# Fitting a nanobody to the aromatic patch of SinR

A phenylalanine near the end of the target chain sat at the centre of this binding site, its ring surrounded by nanobody framework and loop residues. The target was a sequence from SinR, a helix-turn-helix transcriptional regulator of Bacillota. All structures and outcomes described here were computed, and none was checked in the laboratory.

Target sequence: MGLKLKLKRIEKGFKQCELAEKIGVSRYSLSALERGKVKNPNLEVIKKISEILETPVQELFFNDNE

Starting nanobody: QVQLQESGGGLVQPGGSLRLSCAASGYTSDDYLDNWVRQAPGEGREWVSGISGISGTKYYADSVKGRFTIARDNVKNTLYLLMDSLKSDDTAVYYCARLVRDYARNRIIAYWGQGTQVTVSS

Co-folded model of the target and the binder:
């Protein structure tokens, strides 16, 4: 999970703090997800991101920056 | 817990077809997503298609919709990707990957195959 998450967030018009609030995480936690630093993401977090961004879990998970 | 092994890759001309297989052995829970993921030379990984282990719901990336078909044979424990209308930019190593929901750790875990090469060249 990484750049695809960031691009989808921007596409949907969310600031980082707005999306973090909607999914129930700190802005620091969302920033780590967007930078590809979390390999085994929390189950409920990625499901909620998938719902809010209307993006399959697999697309968020597998489309890495590197 | 699960081992995945791909097969069926090869060289094909543009417009051609190919079927990839992924044999699974071992065990994970039924709450899984089976996936095809590809990586072209010098590029990041790109998710291609997925299928739910429980519901059988199929998912496709926009880049392959209408050209690729995912299927699963639960008797043979084998995942398939039928690729039609192949283009040169479909050239990549194709991996099968199983996402398993680990409710005890509240995490998602990926199990990976070793990959099979698909080359689309005139």
């Amino acid at each position: 999970m990484g750049l695809k998450l960031k691009l989808k967030r921007i596409e949907k018009g969310f600031k980082q703090c707005e999306l973090a609030e909607k999914i129930g995480v700190s802005r620091y936690s969302l920033s780590a997800l967007e930078r590809g630093k979390v390999k085994n993401p929390n189950l409920e977090v990625i499901k909620k991101i998938s719902e809010i961004l209307e993006t399959p879990v697999q697309e968020l998970f597998f489309n890495d920056n590197e | 817990q699960v081992q995945l092994q791909e097969s069926g890759g090869g060289l094909v001309q543009p417009g051609g077809s190919l079927r990839l297989s992924c044999a699974a052995s071992g065990y994970t829970s039924d709450d899984y997503l089976d996936n095809w993921v590809r990586q072209a030379p010098g590029e990041g990984r790109e998710w291609v298609s997925g299928i739910s282990g429980i519901s059988g719901t199929k998912y496709y990336a926009d880049s392959v919709k209408g050209r690729f078909t995912i299927a699963r044979d639960n008797v043979k424990n084998t995942l398939y990707l039928l690729m039609d209308s192949l283009k040169s930019d479909d050239t990549a190593v194709y991996y099968c990957a199983r996402l398993v929901r680990d409710y005890a750790r509240n995490r998602i875990i990926a199990y990976w195959g070793q990959g099979t090469q698909v080359t689309v060249s005139s």

Numbering runs sequentially along each chain and follows no antibody scheme. That phenylalanine, Phe62, lay in a helix and met the binder's Asn35 in CDR1, Ala97 and Leu99 in CDR3, and framework residues Val37, Trp47 and Trp112. CDR3 also covered the target's Phe61, Leu43 and Ile46, and made backbone hydrogen bonds with its Pro41 and Leu43.

## 1. L99H

The CDR3 substitution L99H was predicted to bind far more weakly than the start. Leu99 had rested against the target's Gln58, Phe61 and Phe62, whereas the mutant could not be placed reliably. A rigid, polar imidazole probably suited this largely nonpolar surface poorly.

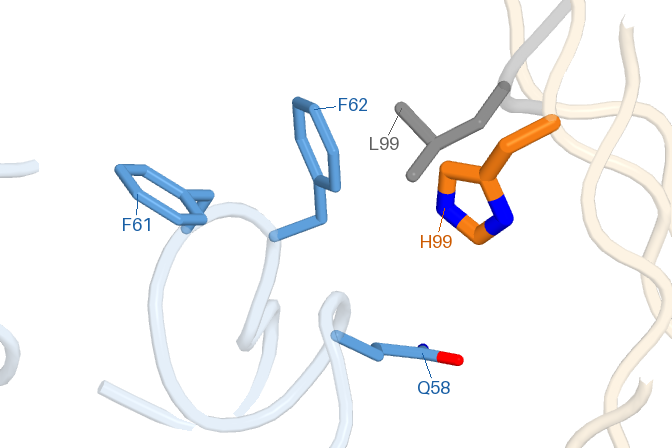
L99H beside target Gln58, Phe61 and Phe62, with the old side chain gray, the new one orange and the target residues blue. Here and below, any dashes link polar atoms that lie close in one sampled model; the text counts only contacts that most of the models share.

## 2. L99Q

With L99Q, the nanobody was predicted to bind more weakly, though the loss was smaller than with histidine. Its position on the target was again uncertain. Glutamine's flexibility may have softened the penalty, but an amide is a poor replacement for hydrocarbon beside phenylalanine rings.

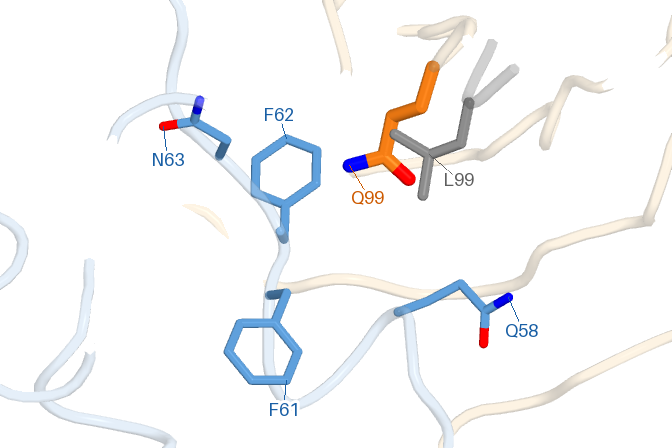
L99Q with target Gln58, Phe61, Phe62 and Asn63.

## 3. G50I and L99P

Combining G50I in CDR2 with L99P gave a mutant predicted to bind much more weakly. Gly50 had only grazed target Gln58, and no dependable arrangement emerged for the new residues. Proline could have distorted CDR3 and isoleucine could have crowded its surroundings, but their effects were not separable.

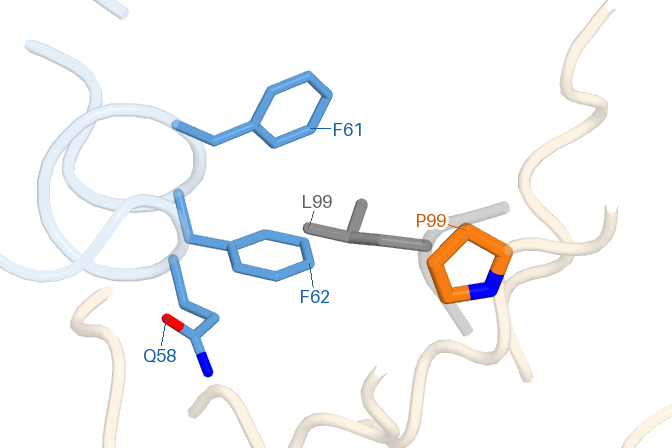
L99P near target Gln58, Phe61 and Phe62, with the mutant laid onto the earlier design's pose.

## 4. N35V

N35V in CDR1 was also predicted to bind far more weakly. Asn35 had lain against target Phe62, and the valine's contacts could not be established. Greater hydrophobicity was evidently not enough beside this ring; asparagine's shape or hydrogen bonding may have mattered. The start remained the best design so far.

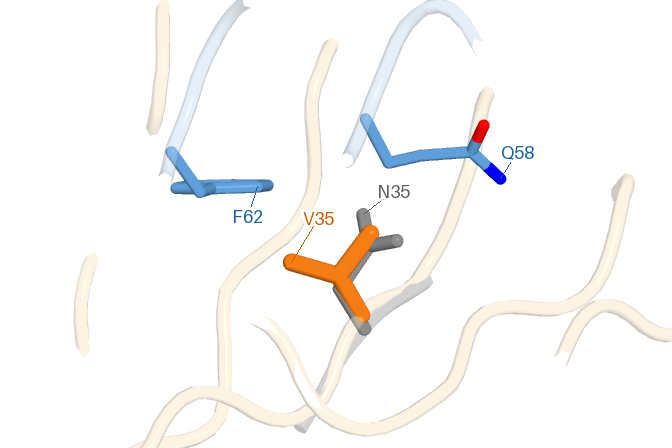
N35V near target Gln58 and Phe62, with the mutant superimposed on the earlier design's pose.

## 5. I109H

The CDR3 mutant I109H was predicted to bind more tightly and became the best design so far. Ile109 had brushed target Asn40, and histidine lightly touched both Asn40 and Phe61. Its neighbours changed more: binder Ala110 gained contact with target Phe62, while binder Ile108 exchanged target Leu43 for Pro41. The benefit may therefore have come from the way the loop settled.

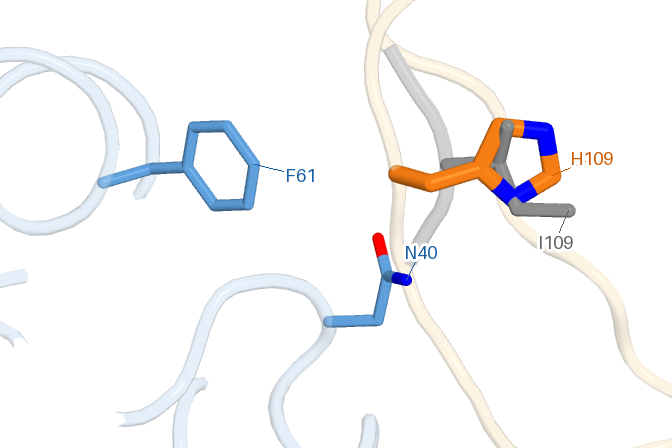
I109H beside target Asn40 and Phe61.

## 6. A97I and R107Y

Together, A97I and R107Y in CDR3 were predicted to make the nanobody bind far more weakly. Ala97 had sat against target Phe62, and Arg107 had skimmed the target from Asn40 to Leu43. The mutant yielded no trustworthy complex. Isoleucine may have been too large for the space beside the ring, although the tyrosine could also have been responsible.

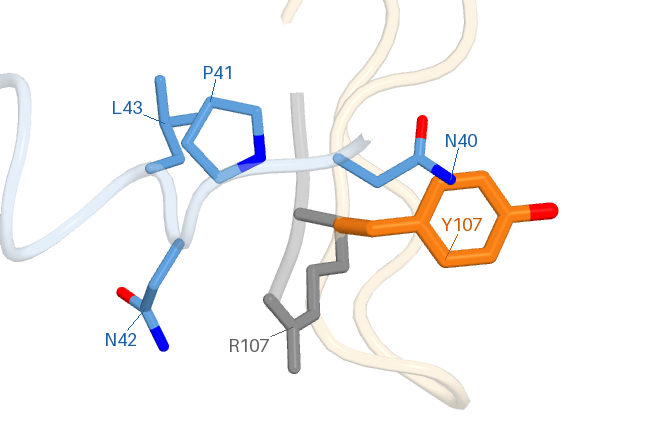
R107Y alongside target Asn40, Pro41, Asn42 and Leu43.

## 7. Y59D and I108D

Predicted binding was about the same with Y59D in CDR2 and I108D in CDR3, so neither was kept. Tyr59 had scarcely reached target Gln58, while Asp59 lay against target Pro56. Asp108 kept contact with target Phe61 but traded packing and a backbone hydrogen bond at Pro41 for a backbone hydrogen bond to Asn40. Binder Arg107 also settled onto target Asn40 and Pro41, perhaps offsetting the lost isoleucine.

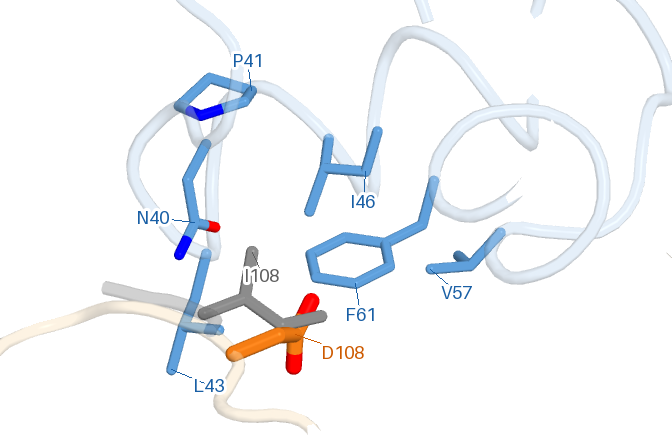
I108D among target Asn40, Pro41, Leu43, Ile46, Val57 and Phe61.

## 8. Y59N and H109F

Y59N with H109F left predicted binding essentially unchanged and was not carried forward. Asn59, like tyrosine, made only glancing contact with target Gln58. Phe109 leaned more fully on target Asn40 than histidine had, suggesting that another flat ring could serve here.

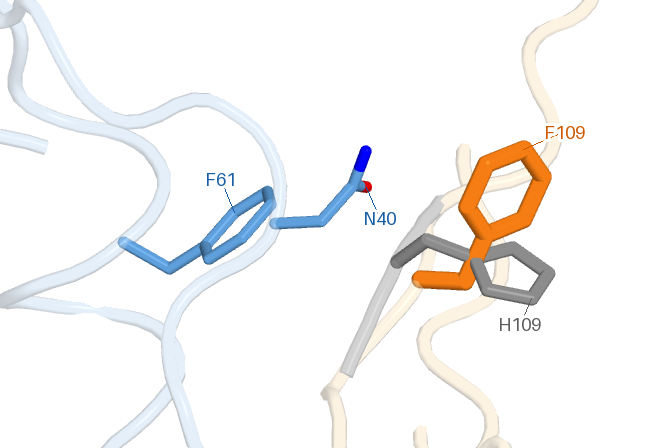
H109F next to target Asn40 and Phe61.

## 9. R101V and H109D

The CDR3 pair R101V and H109D was predicted to bind more weakly than the best design so far. Val101 preserved the contact with target Leu43, and Asp109 hydrogen-bonded to target Asn40. However, binder Ile108 returned to target Leu43, losing its packing and backbone bond with Pro41, and binder Ala110 left target Phe62. The new hydrogen bond apparently did not repay that rearrangement.

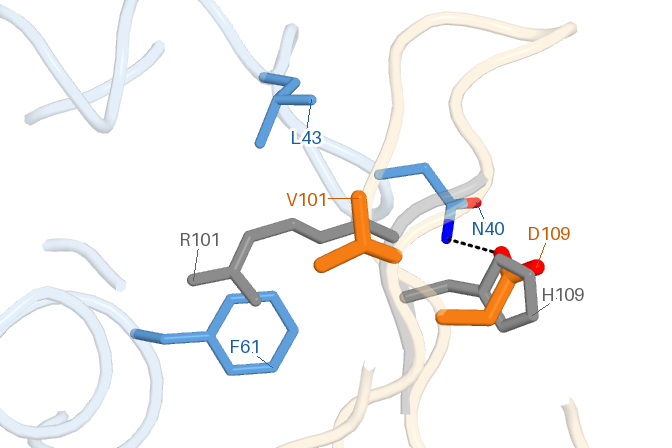
R101V and H109D with target Asn40, Leu43 and Phe61.

## 10. R107T and H109I

A mutant carrying R107T and the reversion H109I was predicted to bind more weakly. Thr107 fitted against target Asn40 and Pro41 more closely than arginine had, while Ile109 merely brushed Asn40. Binder Ile108 again swapped target Pro41 for Leu43, and binder Ala110 and Tyr103 lost target Phe62 and Leu43, respectively. This largely reversed the contact changes of I109H, consistent with a ring at 109 helping to seat the loop. His109 stayed.

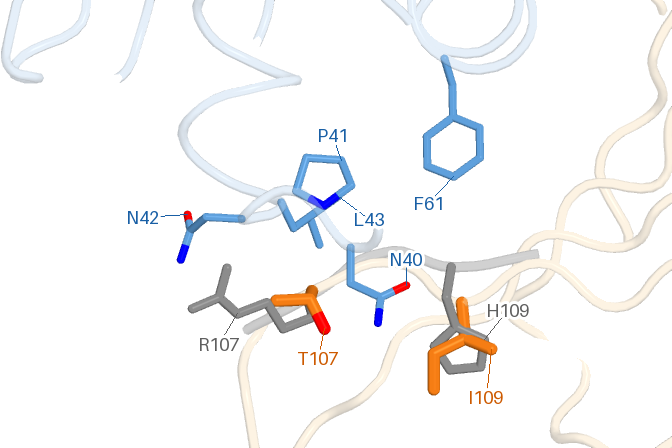
R107T and H109I with target Asn40, Pro41, Asn42, Leu43 and Phe61.

## 11. K58I and R101K

With K58I in CDR2 and R101K in CDR3, the nanobody was predicted to bind more tightly, and both joined His109 in the best design so far. Binder position 58 had no lasting target contact before or after, and Lys101 lay against target Leu43 as arginine had. Binder Asn106, however, gained hydrogen bonds to target Asn42 and the backbone of Glu44. These could explain the gain, though neither substitution could be credited alone.

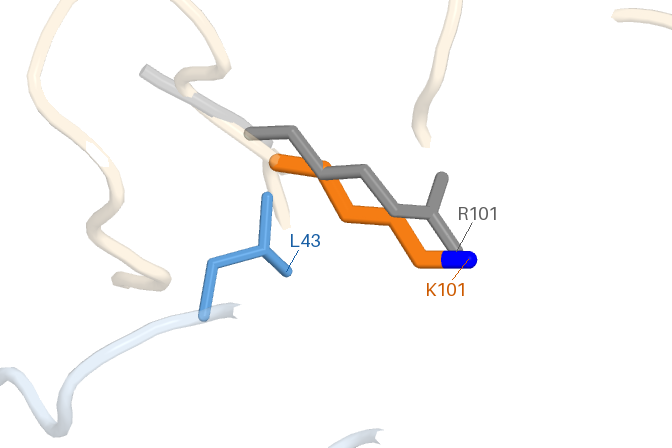
R101K beside target Leu43.

## 12. N35D

N35D was predicted to bind far more weakly. Where Asn35 had pressed against target Phe62, aspartate only skirted target Gln58. The two side chains are nearly the same shape, so the likely cost was placing a negative charge in sheltered, nonpolar surroundings. Since valine also fared badly, this position seemed to favor a neutral amide.

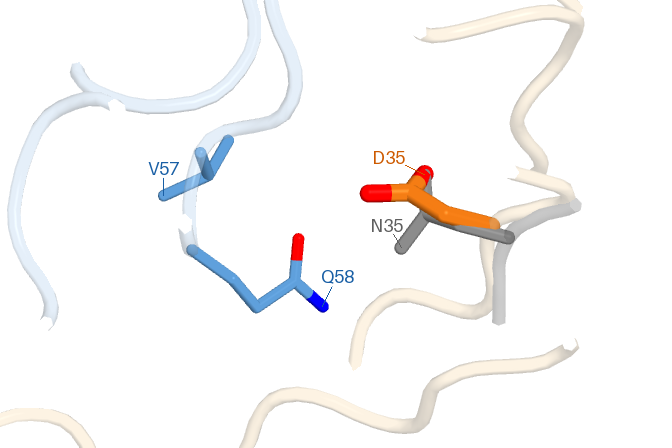
N35D near target Val57 and Gln58, with the old binder laid onto the new pose.

## 13. L33D and A110L

Pairing L33D in CDR1 with A110L in CDR3 produced a mutant predicted to bind much more weakly. Asp33 turned a faint contact with target Gln58 into a hydrogen bond, and Leu110 still met target Phe61 and Phe62. Binder Asn35 gained contact with target Gln58 as binder Leu99 lost it. Binder Asn106 shifted a hydrogen bond from target Asn42 to the Leu43 backbone, and binder Ile108 lost its backbone bond with target Pro41. The larger leucine may have displaced CDR3, but the added charge could also have contributed.

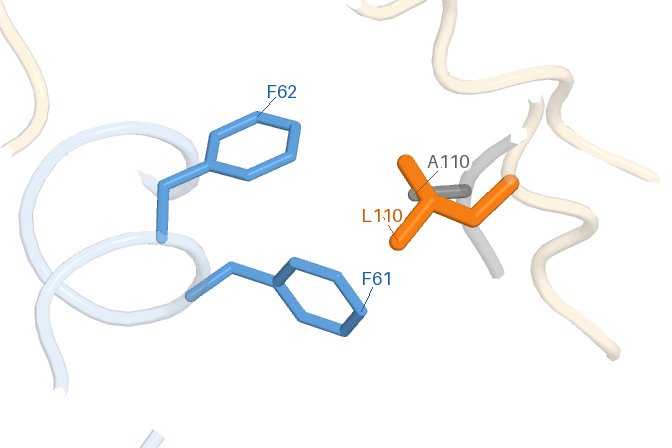
A110L against target Phe61 and Phe62.

## 14. L33Q

L33Q was predicted to bind more tightly and entered the best design so far. Glutamine, like leucine, hardly touched target Gln58, and the salt bridge between binder framework Arg45 and target Asp64 disappeared. The contacts did not explain the improvement.

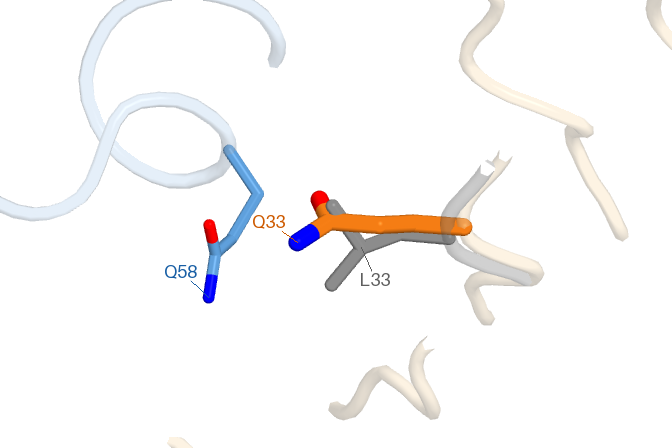
L33Q near target Gln58.

## 15. R105H

R105H in CDR3 made no appreciable difference to predicted binding and was not kept. Neither side chain engaged the target steadily. The salt bridge from binder Arg45 to target Asp64 returned, suggesting that it contributed little.

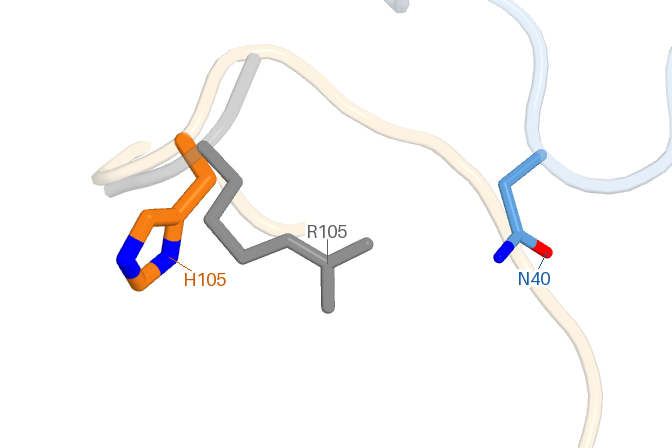
R105H with target Asn40.

## 16. Q33N and N106I

The combination of Q33N in CDR1 and N106I in CDR3 was predicted to bind far more weakly. Asn33 stayed at the fringe of target Gln58. Ile106 kept the backbone bond with target Leu43 and rested on Glu44, but lost asparagine's hydrogen bonds to Asn42 and the Glu44 backbone. Elsewhere, binder Tyr59 gained contact with target Pro56, and binder Arg45 lost a backbone hydrogen bond to target Asp64. Losing the amide at 106 was a plausible cause, though it was not tested alone.

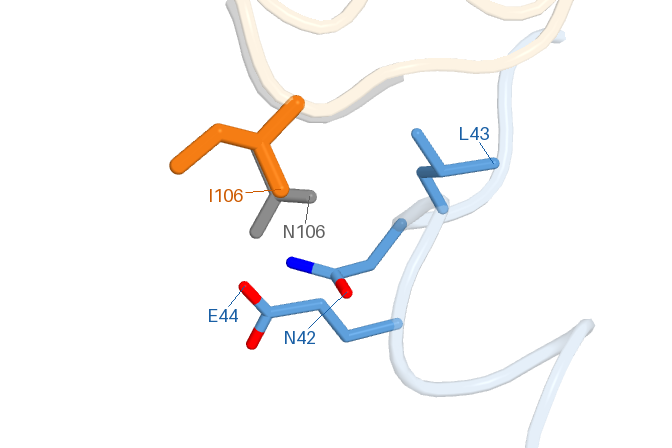
N106I beside target Asn42, Leu43 and Glu44.

## 17. Y103L

The CDR3 mutant Y103L was predicted to bind about as tightly as the best design so far, and tyrosine was retained. Tyr103 had rested on target Leu43, which leucine barely reached. Close packing from this position therefore seemed dispensable.

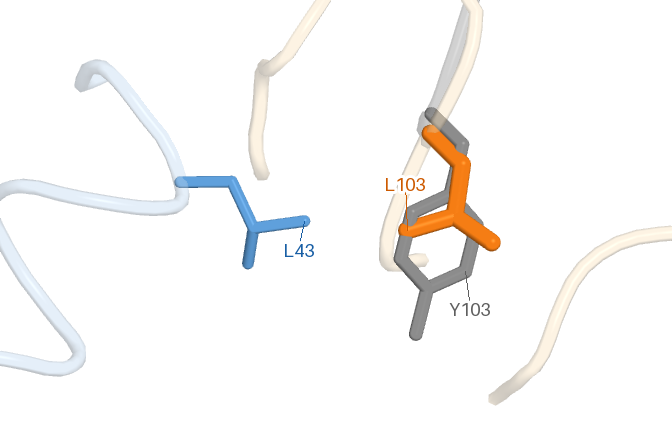
Y103L next to target Leu43.

## What SinR wanted from a binder

The best design overall was mutant 14, which carried L33Q, K58I, R101K and I109H. It was predicted to bind far more tightly than the start, with a confidently modelled interface.

Final sequence: QVQLQESGGGLVQPGGSLRLSCAASGYTSDDYQDNWVRQAPGEGREWVSGISGISGTIYYADSVKGRFTIARDNVKNTLYLLMDSLKSDDTAVYYCARLVKDYARNRIHAYWGQGTQVTVSS

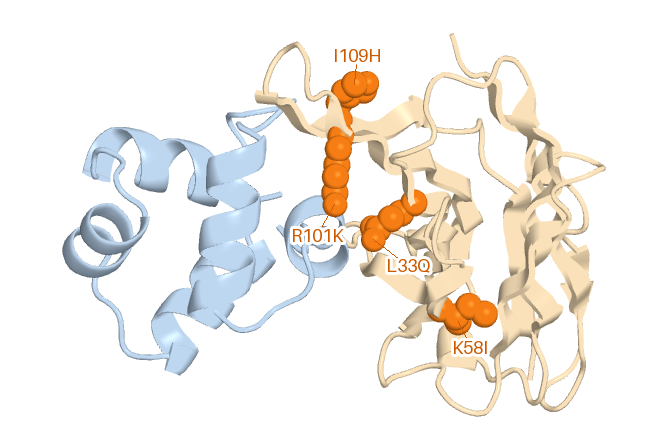
The final complex, with the target pale blue, the binder pale orange and the side chains that differ from the start as orange spheres.

The predictions favored a snug, uncharged enclosure for target Phe61 and Phe62. On the binder, this meant a nonpolar leucine at 99 and a neutral asparagine at 35, supported by Val37, Trp47 and Trp112, which were never varied. Small alanines at 97 and 110 appeared preferable, although that evidence came from double mutants.

Along the target's Asn40 to Glu44 stretch, the predictions favored a binder with a hydrogen-bonding asparagine at 106 and a ring at 109, either histidine or possibly phenylalanine. Binder Ile108 spanned target Pro41, Leu43, Ile46 and Phe61 in the final model, yet aspartate was tolerated there alongside Y59D. Glutamine at binder position 33 and the Ile58 and Lys101 pair were also favored, while positions 59, 103 and 105 accepted the replacements tried.

The changes to avoid, by these predictions, were polar residues at binder position 99 and valine or aspartate at 35. With less certainty, the same went for proline at 99, extra bulk at 97 or 110, and a nonpolar side chain at 106.